# A Nanobody for a YCII-Related Protein, Edit by Edit

The target is a YCII-related domain-containing protein from Solirubrobacterales, and the binder is a nanobody, a single antibody domain that makes most of its contacts through three loops, CDR1 to CDR3. The site poses a mixed chemical problem. One side is a helix face where aromatic side chains sit among polar ones and an arginine. The other is a loop that combines greasy residues, acids and exposed backbone. A binder has to cover the greasy parts without stranding the polar ones.

Every structure and outcome below was computed by a prediction model, and none has been confirmed by experiment.

Target sequence: MPSFLFSFRAPRDYAPTADTRADWNGFFQGLSPHLEDIGNPIFSRQSVGETGGATVLGGYTLINAGSLEEARELAAGCPLVTRGGGVEIGEITPLSEMPGATRAGSQTTTA

Starting nanobody: QVQLQESGGGLVQAGGSLRLSCAASGNIPSFAQRGWYRQAPGKEREFVAAINSFGITVYADSVKGRFTISRDNAKNTVYLQMNSLKPEDTAVYYCASGRKLYWGQGTQVTVSS

Folding the sequences together gives this model.
């Protein structure tokens, strides 16, 4: 079953409260049969290169789902969606399935 | 080396309660989630409950409302309070850490009708 990264995008002024913790618990309980890793919040961050936007990296979760559309439906309940943030969803591609993947033993000769 | 040791299993009548403990030794990353799984004879190991380092908890539907996972970071220990036990809860209960990288040896829970 495919794996997906939920990258939580928080507004810069997002502050956890007792109400937000309850909402997050409900969200994760709803993900229960799909959860690979509950993940963690992220409060300290830096950027290199273009990562711009009005939101910042706030945490992550790993889930299993049958498709990207199912993963999107599961993410819709995220508490950030109604608080100025959201979820960026990525399907995880195993290294062996990457386009042009080559074993470490391959040689490249330059002229 | 990380070692996980479950305790608190036993024989209990249906409707009863047990509290399982999982003590960990060694270096477990502070962000690692902790969890409980169970395996009945002839069945695959199934998820029961998990808790992350911030106290967010998740339960299998079959145990929600009856079981409570908690952790004591100072003792490096995770607990599973099991209430309203049913015969179908009979299994070996395993604790796990780090997305199932580390497993305990298990503790038997037997619920008689």
């Amino acid at each position: 079953m495919p794996s997906f990264l939920f990258s939580f995008r928080a507004p810069r002024d997002y502050a956890p409260t007792a109400d937000t913790r309850a909402d997050w618990n409900g969200f994760f309980q709803g993900l229960s049969p799909h959860l690979e890793d509950i993940g963690n919040p992220i409060f300290s961050r830096q950027s290199v290169g273009e990562t711009g936007g009005a939101t910042v990296l706030g945490g992550y979760t790993l889930i299993n789902a049958g498709s990207l559309e199912e993963a999107r439906e599961l993410a819709a309940g995220c508490p950030l969606v109604t608080r100025g943030g959201g979820v960026e969803i990525g399907e995880i591609t195993p290294l062996s399935e990457m386009p042009g993947a080559t074993r470490a033993g391959s040689q490249t000769t330059t002229a | 080396q990380v070692q996980l040791q479950e305790s608190g299993g036993g024989l209990v009548q249906a409707g009863g309660s047990l509290r399982l403990s999982c003590a960990a030794s060694g270096n477990i990353p502070s962000f690692a989630q902790r969890g409980w799984y169970r395996q009945a004879p002839g069945k695959e190991r199934e998820f029961v409950a998990a808790i992350n380092s911030f106290g967010i908890t998740v339960y299998a539907d079959s145990v929600k409302g009856r079981f409570t996972i908690s952790r004591d970071n100072a003792k490096n220990t995770v607990y599973l309070q099991m209430n309203s036990l049913k015969p179908e809860d009979t299994a070996v209960y395993y604790c796990a850490s780090g997305r199932k990288l580390y497993w305990g040896q298990g503790t038997q829970v037997t619920v008689s009708s």

Numbering runs sequentially along each chain, so it differs from standard antibody schemes. In the starting model, the binder's CDR2 did much of the work. Phe54 packed on the target's Pro41 and Phe43, Ile56 on Phe28, and Val58 on Phe28, Ser32, Leu35 and Ile38. From CDR1, Gln33 met Ile38. From CDR3, Arg99 formed a salt bridge with Glu36.

Each step makes its edits on the best design so far, the current lead.

## 1. Asn52 and Tyr59

This step put glycine in place of Asn52 and histidine in place of Tyr59, both in CDR2. Relative to the starting design, the pair was predicted to disfavor complex formation strongly, so neither was kept. Asn52 had packed on the target's Ile38 and used its side chain to hydrogen-bond Gly39's backbone, while Tyr59 had bonded Gln29 and Ser32 through its own backbone. The model gave no reliable placement for the variant. Glycine has no side chain to replace asparagine's bond, which may have contributed.

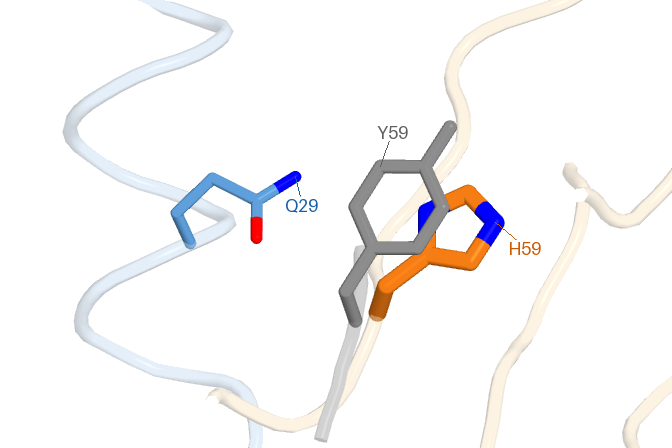
Close-up of histidine in place of Tyr59, near the target's Gln29; the old side chain is gray, the new one orange and the target's residues blue. Throughout, dashed lines are the polar contacts of just the one model drawn; a bond that most other predictions lack is treated as absent in the text.

## 2. Asn52 and Arg99

Next came proline in place of Asn52 and tyrosine in place of Arg99 in CDR3. Upon these edits, the complex was predicted to form much less readily, and the starting design remained the current lead. Arg99 had paired with the target's Glu36 and packed on Asp37 and Leu62. Tyrosine has no positive charge to offer Glu36, a plausible part of the loss, but the variant's own contacts could not be read with confidence.

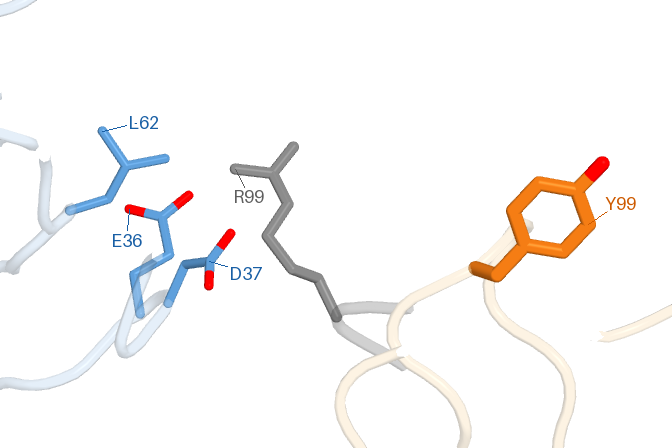
Tyrosine in place of Arg99, laid onto the earlier design's pose, with the target's Glu36, Asp37 and Leu62.

## 3. Tyr59 and Arg99

Here aspartate stood in place of Tyr59, again with tyrosine in place of Arg99. The variant's predicted binding underperformed the current lead, by a plain margin rather than a large one, and both edits were dropped. The lead's backbone bonds from Tyr59 and its salt bridge from Arg99 were the contacts at stake. With no dependable pose for the variant, the model cannot show which of them failed.

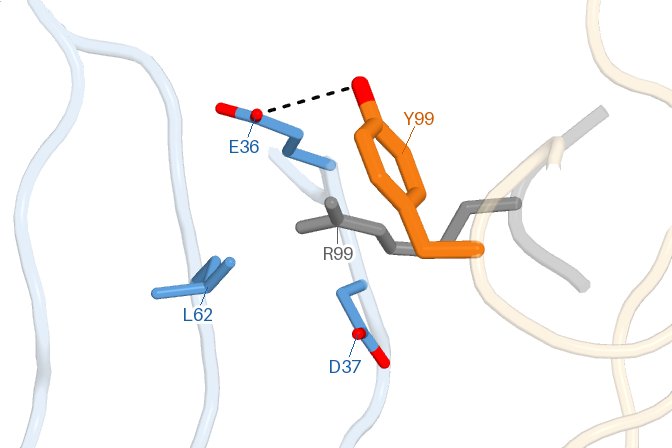
Tyrosine in place of Arg99, beside the target's Glu36, Asp37 and Leu62.

## 4. Thr57 and Arg99

This step placed histidine in place of Thr57 in CDR2 and glycine in place of Arg99. Together they were expected to raise affinity for the target, and both were carried forward. The contacts do not explain why. His57 only skirted the target's Gln29, much as Thr57 had, and Gly99 made no lasting contact, so the salt bridge with Glu36 was gone. That bridge was evidently not essential to a better prediction.

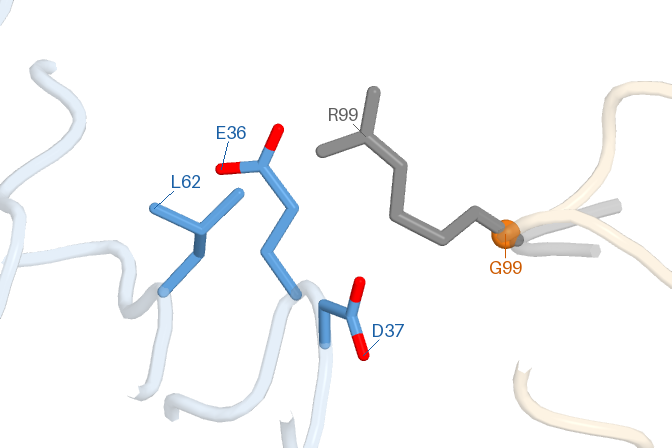
Glycine in place of Arg99, with the target's Glu36, Asp37 and Leu62.

## 5. Ile56 and Val58

Two neighbors in CDR2 changed: glutamate in place of Ile56 and leucine in place of Val58. Relative to the current lead, the pair seemed in the model to disfavor complex formation strongly, and it was set aside. Ile56 had packed on the target's Phe28 and Ile38, and Val58 on those two and Leu35. A negative charge suits such greasy surroundings poorly, a likely factor, though the variant's pose was too uncertain to confirm it.

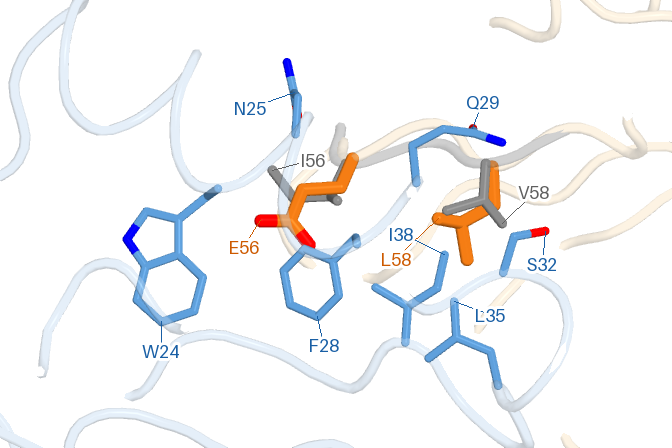
Glutamate in place of Ile56 and leucine in place of Val58, laid onto the earlier design's pose, around the target's Trp24, Phe28, Leu35 and Ile38.

## 6. Gln33 and Ile56

The edits were serine in place of Gln33 in CDR1 and tyrosine in place of Ile56. With them, the complex was predicted to form more readily, and both joined the current lead. Gln33 had packed on the target's Asp37 and Ile38 and bonded Ile38's backbone; Ser33 kept a single hydrogen bond, to Asp37. Tyr56 exchanged Ile38 for Arg21 and Trp24 while holding Phe28. An aromatic ring plausibly suits that cluster, but the edits were not separated. His57 also gained packing and a backbone bond at Asn25.

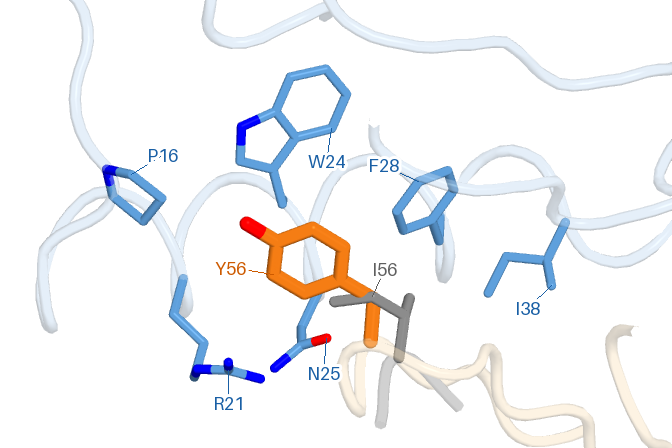
Tyrosine in place of Ile56, among the target's Arg21, Trp24, Asn25 and Phe28.

## 7. Phe54 and Tyr59

Leucine replaced Phe54 and glycine replaced Tyr59, both in CDR2. The variant's predicted binding underperformed the current lead, which stayed unchanged. Phe54 had packed on the target's Pro16, Arg21, Pro41 and Phe43; Leu54 kept only the last two, plus the backbone bond to Arg21. Losing the aromatic ring may explain the smaller footprint. Gly59 preserved the backbone bond to Gln29, so that contact does not account for the drop.

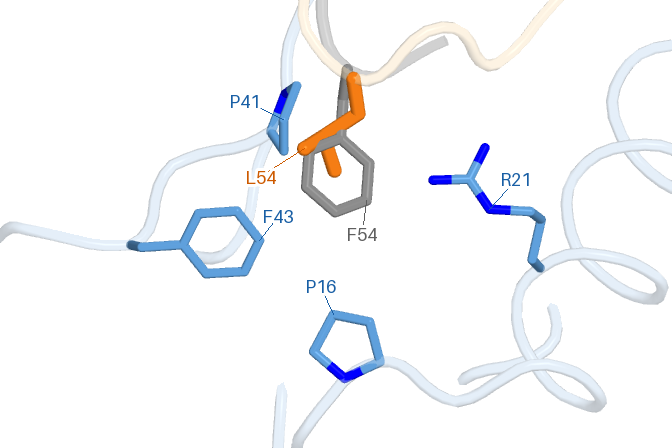
Leucine in place of Phe54, facing the target's Pro16, Arg21, Pro41 and Phe43.

## 8. Tyr56 and Tyr59

Methionine took the place of Tyr56, and glutamine that of Tyr59. The pair was expected to lower affinity, and the current lead kept both tyrosines. Met56 still packed on the target's Trp24 and Phe28 but lost Arg21, perhaps because it is greasy without being aromatic. Gln59 retained its backbone bond to Gln29. Nearby, Phe54 also let go of Arg21.

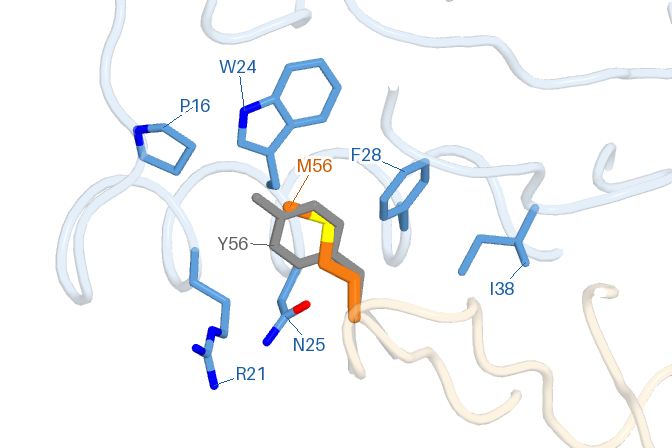
Methionine in place of Tyr56, near the target's Arg21, Trp24 and Phe28.

## 9. Tyr56 and Gly99

This step combined phenylalanine in place of Tyr56 with arginine in place of Gly99, restoring the starting residue in CDR3. Relative to the current lead, the variant seemed in the model to disfavor complex formation, and neither edit was retained. Phe56 packed on the same three target residues as Tyr56. Arg99 packed on Leu62 but did not regain its salt bridge with Glu36. Phenylalanine lacks tyrosine's polar hydroxyl, though no listed contact shows that group at work.

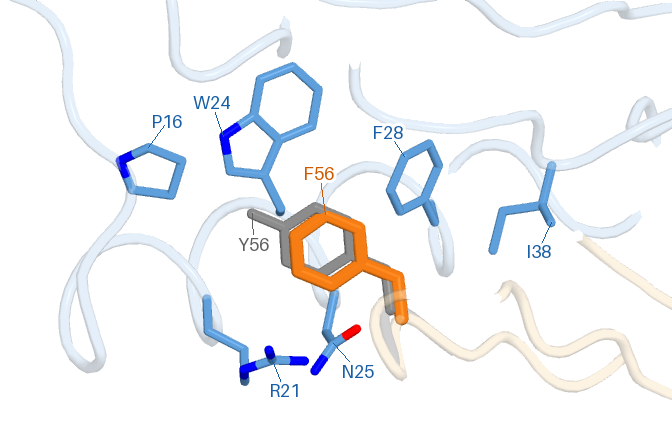
Phenylalanine in place of Tyr56, against the target's Arg21, Trp24 and Phe28.

## 10. Tyr56 and Leu101

Phenylalanine again stood in place of Tyr56, now with arginine in place of Leu101 in CDR3. The complex was predicted to form less readily, leaving the current lead as it was. Phe56 once more matched Tyr56's packing, and position 101 had no steady target contact before or after. Asn52 lost its bond to Gly39's backbone while Ala50 gained packing on Ile38. These shifts do not clearly explain the result.

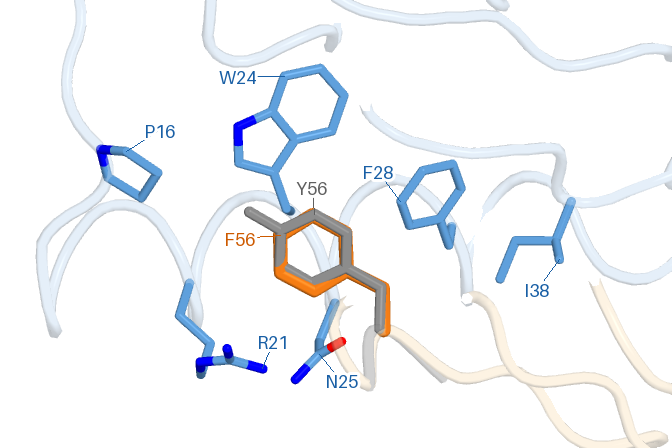
Phenylalanine in place of Tyr56, with the target's Trp24, Phe28 and Arg21.

## 11. Asn52 and Tyr56

Serine in place of Asn52 joined phenylalanine in place of Tyr56. The variant's predicted binding fell far short of the current lead, and both edits were discarded. In the lead, Asn52's side chain bonded the backbone of the target's Gly39. Serine is also polar but shorter, so it may not have reached as well. No trustworthy pose emerged to test that idea.

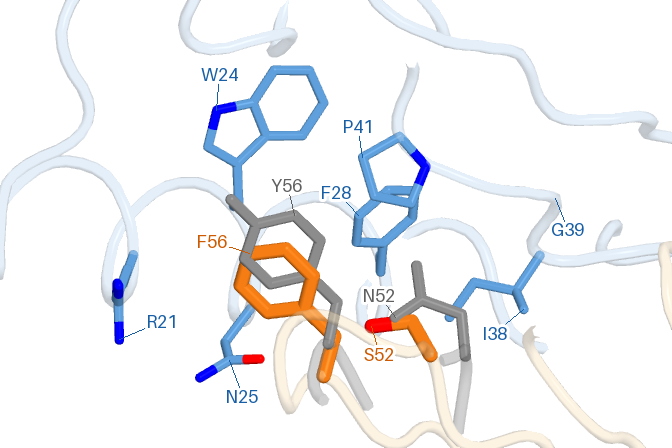
Serine in place of Asn52 and phenylalanine in place of Tyr56, near the target's Gly39, Trp24 and Phe28.

## 12. Phe31 and Ser33

Two CDR1 edits followed: isoleucine in place of Phe31 and asparagine in place of Ser33. They were expected to lower affinity, so the current lead held. Asn33 kept the bond to the target's Asp37 and added packing on Ile38 and a bond to Gly39's backbone. Ile31, however, lost Phe31's backbone bond to Asn40, although Ser53 gained one there. Richer contacts at position 33 did not bring a better prediction.

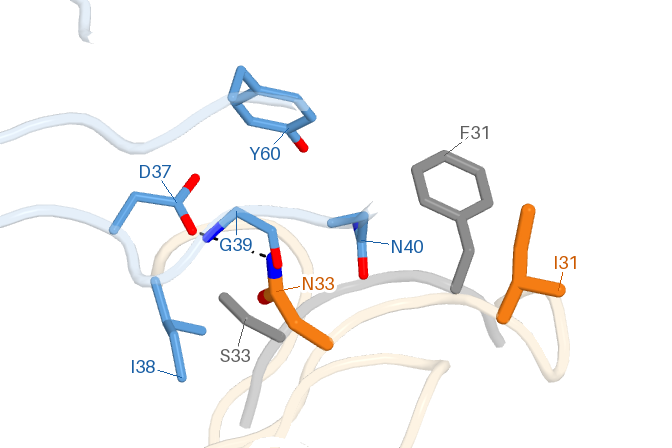
Isoleucine in place of Phe31 and asparagine in place of Ser33, beside the target's Asp37, Ile38, Gly39 and Asn40.

## 13. Ala32 and Val58

Aspartate replaced Ala32 in CDR1, and serine replaced Val58 in CDR2. Relative to the current lead, the pair seemed in the model to favor complex formation strongly, and both edits were carried forward. Asp32 came only loosely near the target's Asn40. Val58 had packed on Phe28, Gln29, Ser32 and Leu35; Ser58 kept Phe28 and hydrogen-bonded its backbone. A small polar side chain may suit that spot, but the step does not isolate it. Ala50 also gained packing on Ile38.

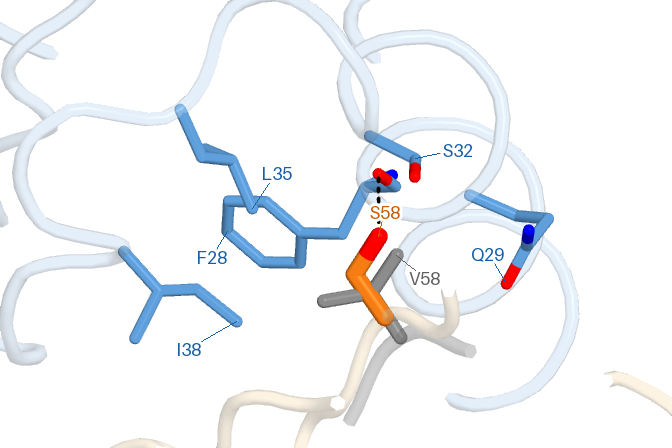
Serine in place of Val58, near the target's Phe28, Gln29, Ser32 and Leu35.

## 14. Ala50 and Ile51

Glycine in place of Ala50 and asparagine in place of Ile51 altered the start of CDR2. The complex was predicted to form much less readily, and the current lead was untouched. Ala50's packing on the target's Ile38 weakened to a loose approach, as expected when a methyl group is removed. Ile51 had only grazed Ile38, and Asn51 did the same. Ser53 also lost both its bonds to Asn40.

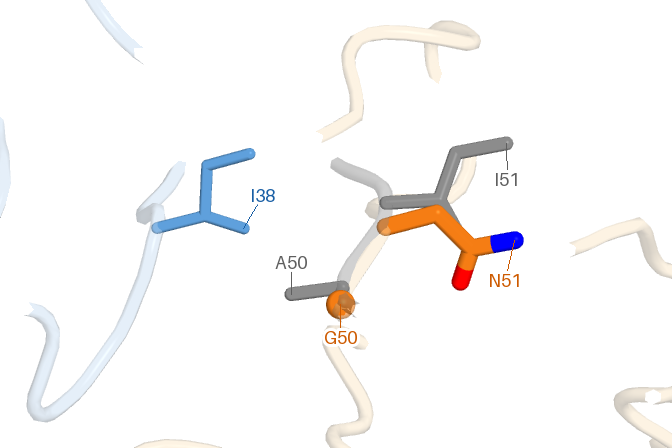
Glycine in place of Ala50 and asparagine in place of Ile51, by the target's Ile38.

## 15. Asn52 and Ser58

Glutamine went in at two CDR2 positions, in place of Asn52 and of Ser58. The variant's predicted binding trailed the current lead by a wide margin, and the lead stood. Asn52 now had only loose contacts, while Ser58 bonded the backbone of the target's Phe28 and packed on its ring. Glutamine is polar too, but its extra bulk may have been hard to fit. The pose was too uncertain to tell.

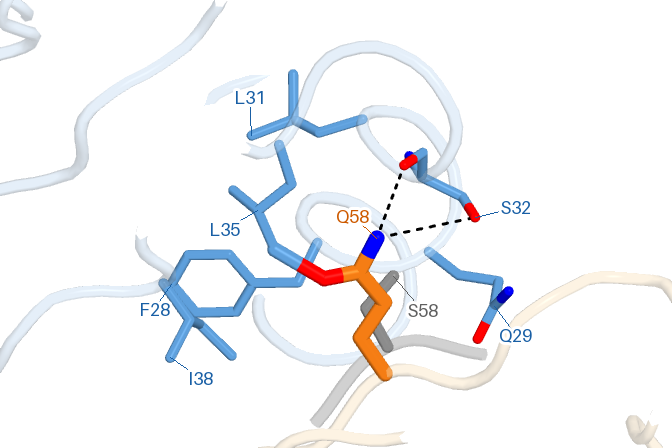
Glutamine in place of Ser58, around the target's Phe28, Gln29, Ser32 and Leu35.

## 16. Phe31 and Tyr59

Methionine in place of Phe31 accompanied aspartate in place of Tyr59. Together they were expected to lower affinity sharply, and neither was adopted. Met31 stayed loosely near the target's Asn40, as Phe31 had, and Asp59 kept both backbone bonds, to Gln29 and Ser32. The one listed loss was His57's packing on Asn25, which seems too little to explain so large a drop.

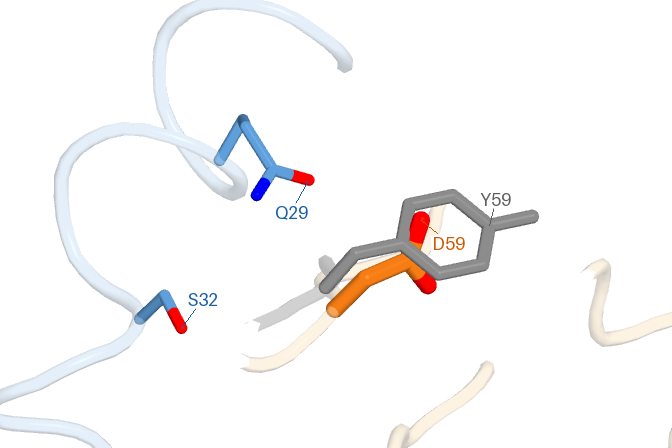
Aspartate in place of Tyr59, with the target's Gln29 and Ser32.

## 17. Phe54 and Tyr56

Both aromatic anchors of CDR2 changed: tyrosine in place of Phe54 and valine in place of Tyr56. Relative to the current lead, the variant seemed in the model to disfavor complex formation, so both originals stayed. Tyr54 lost packing on the target's Phe43 but held Pro16, Arg21 and Pro41. Val56 lost Arg21 and gained Asn25. Valine is smaller and has no ring, which may have weakened its grip on the cluster.

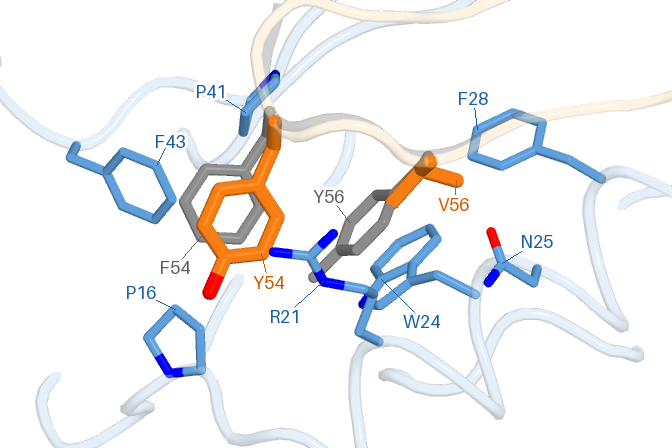
Tyrosine in place of Phe54 and valine in place of Tyr56, across the target's Arg21, Trp24, Phe28 and Phe43.

## 18. Asp32 and Phe54

Leucine in place of Asp32 was paired with glutamate in place of Phe54. The complex was predicted to form less readily, and the current lead kept its aspartate and phenylalanine. Leu32 hovered near the target's Asn40 just as Asp32 had. Glu54 lost packing on Pro16 and Arg21 while keeping Pro41 and Phe43. A charged side chain is probably a poor match for those greasy partners.

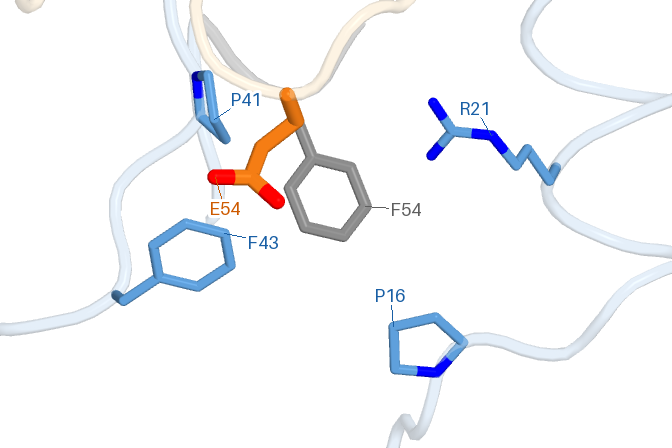
Glutamate in place of Phe54, near the target's Pro16, Arg21, Pro41 and Phe43.

## 19. Ser33 and Gly99

Arginine stood in place of Ser33 and alanine in place of Gly99. The variant's predicted binding underperformed the current lead, and neither edit entered it. Arg33 formed a salt bridge with the target's Asp37 and packed along the loop from Asp37 to Asn40, while Ala99 exchanged Gly99's backbone bond to Asp37 for packing. The added contacts do not explain the poorer outcome.

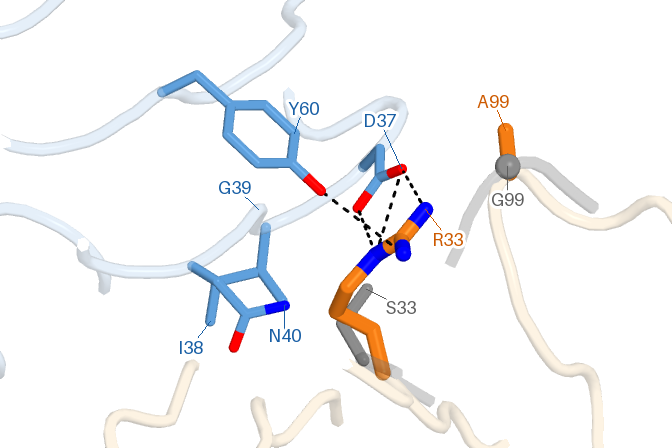
Arginine in place of Ser33 and alanine in place of Gly99, facing the target's Asp37, Ile38, Gly39 and Asn40.

## The final design

The overall best was the lead from step 13, predicted to be far better than the start. It carries Asp32, Ser33, Tyr56, His57, Ser58 and Gly99.

Final nanobody: QVQLQESGGGLVQAGGSLRLSCAASGNIPSFDSRGWYRQAPGKEREFVAAINSFGYHSYADSVKGRFTISRDNAKNTVYLQMNSLKPEDTAVYYCASGGKLYWGQGTQVTVSS

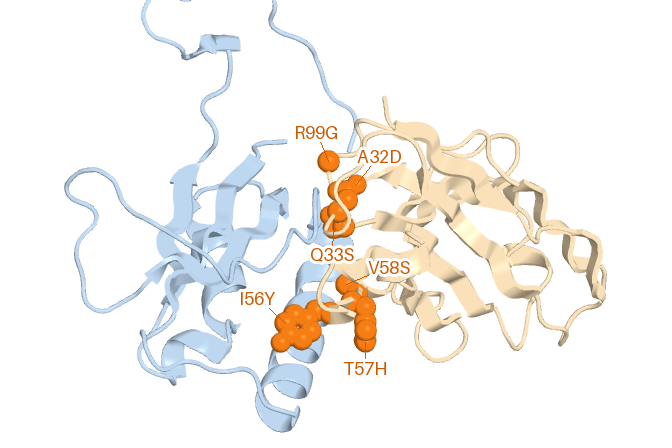
The whole final complex, with the target pale blue, the binder pale orange and the side chains that differ from the start as orange spheres.

## What this target wants from a binder

Every step changed two residues, so these lessons describe what the predictions favor, not proven effects of single edits.

CDR2 carries the interface. Position 56 favors tyrosine against the target's Arg21, Trp24 and Phe28: methionine, valine and phenylalanine all trailed it, and glutamate fared badly in place of the original isoleucine. Position 54 favors phenylalanine against Pro16, Arg21, Pro41 and Phe43, with leucine, tyrosine and glutamate all behind. Position 58 favors small, polar serine beside Phe28, while the variants with leucine or glutamine there did far worse.

Some positions are best left alone, even where the reason is unclear. Tyr59 bonds through its backbone, yet every variant that replaced it lost ground. So did every variant that replaced Asn52, although its bond to Gly39 is absent from the final design. Ala50 packs on Ile38, and trimming it to glycine, alongside a change at Ile51, was costly.

Facing the acidic loop, the predictions favor restraint: serine at 33 and glycine at 99, each bonded to Asp37. Larger or charged replacements there did not help, even when arginine at 33 formed a salt bridge. Asp32 and His57 belong to the best design, but their separate contributions remain unknown.

The things to avoid are charge against the greasy patches, bulk at position 58, and the assumption that more contacts must mean a better binder.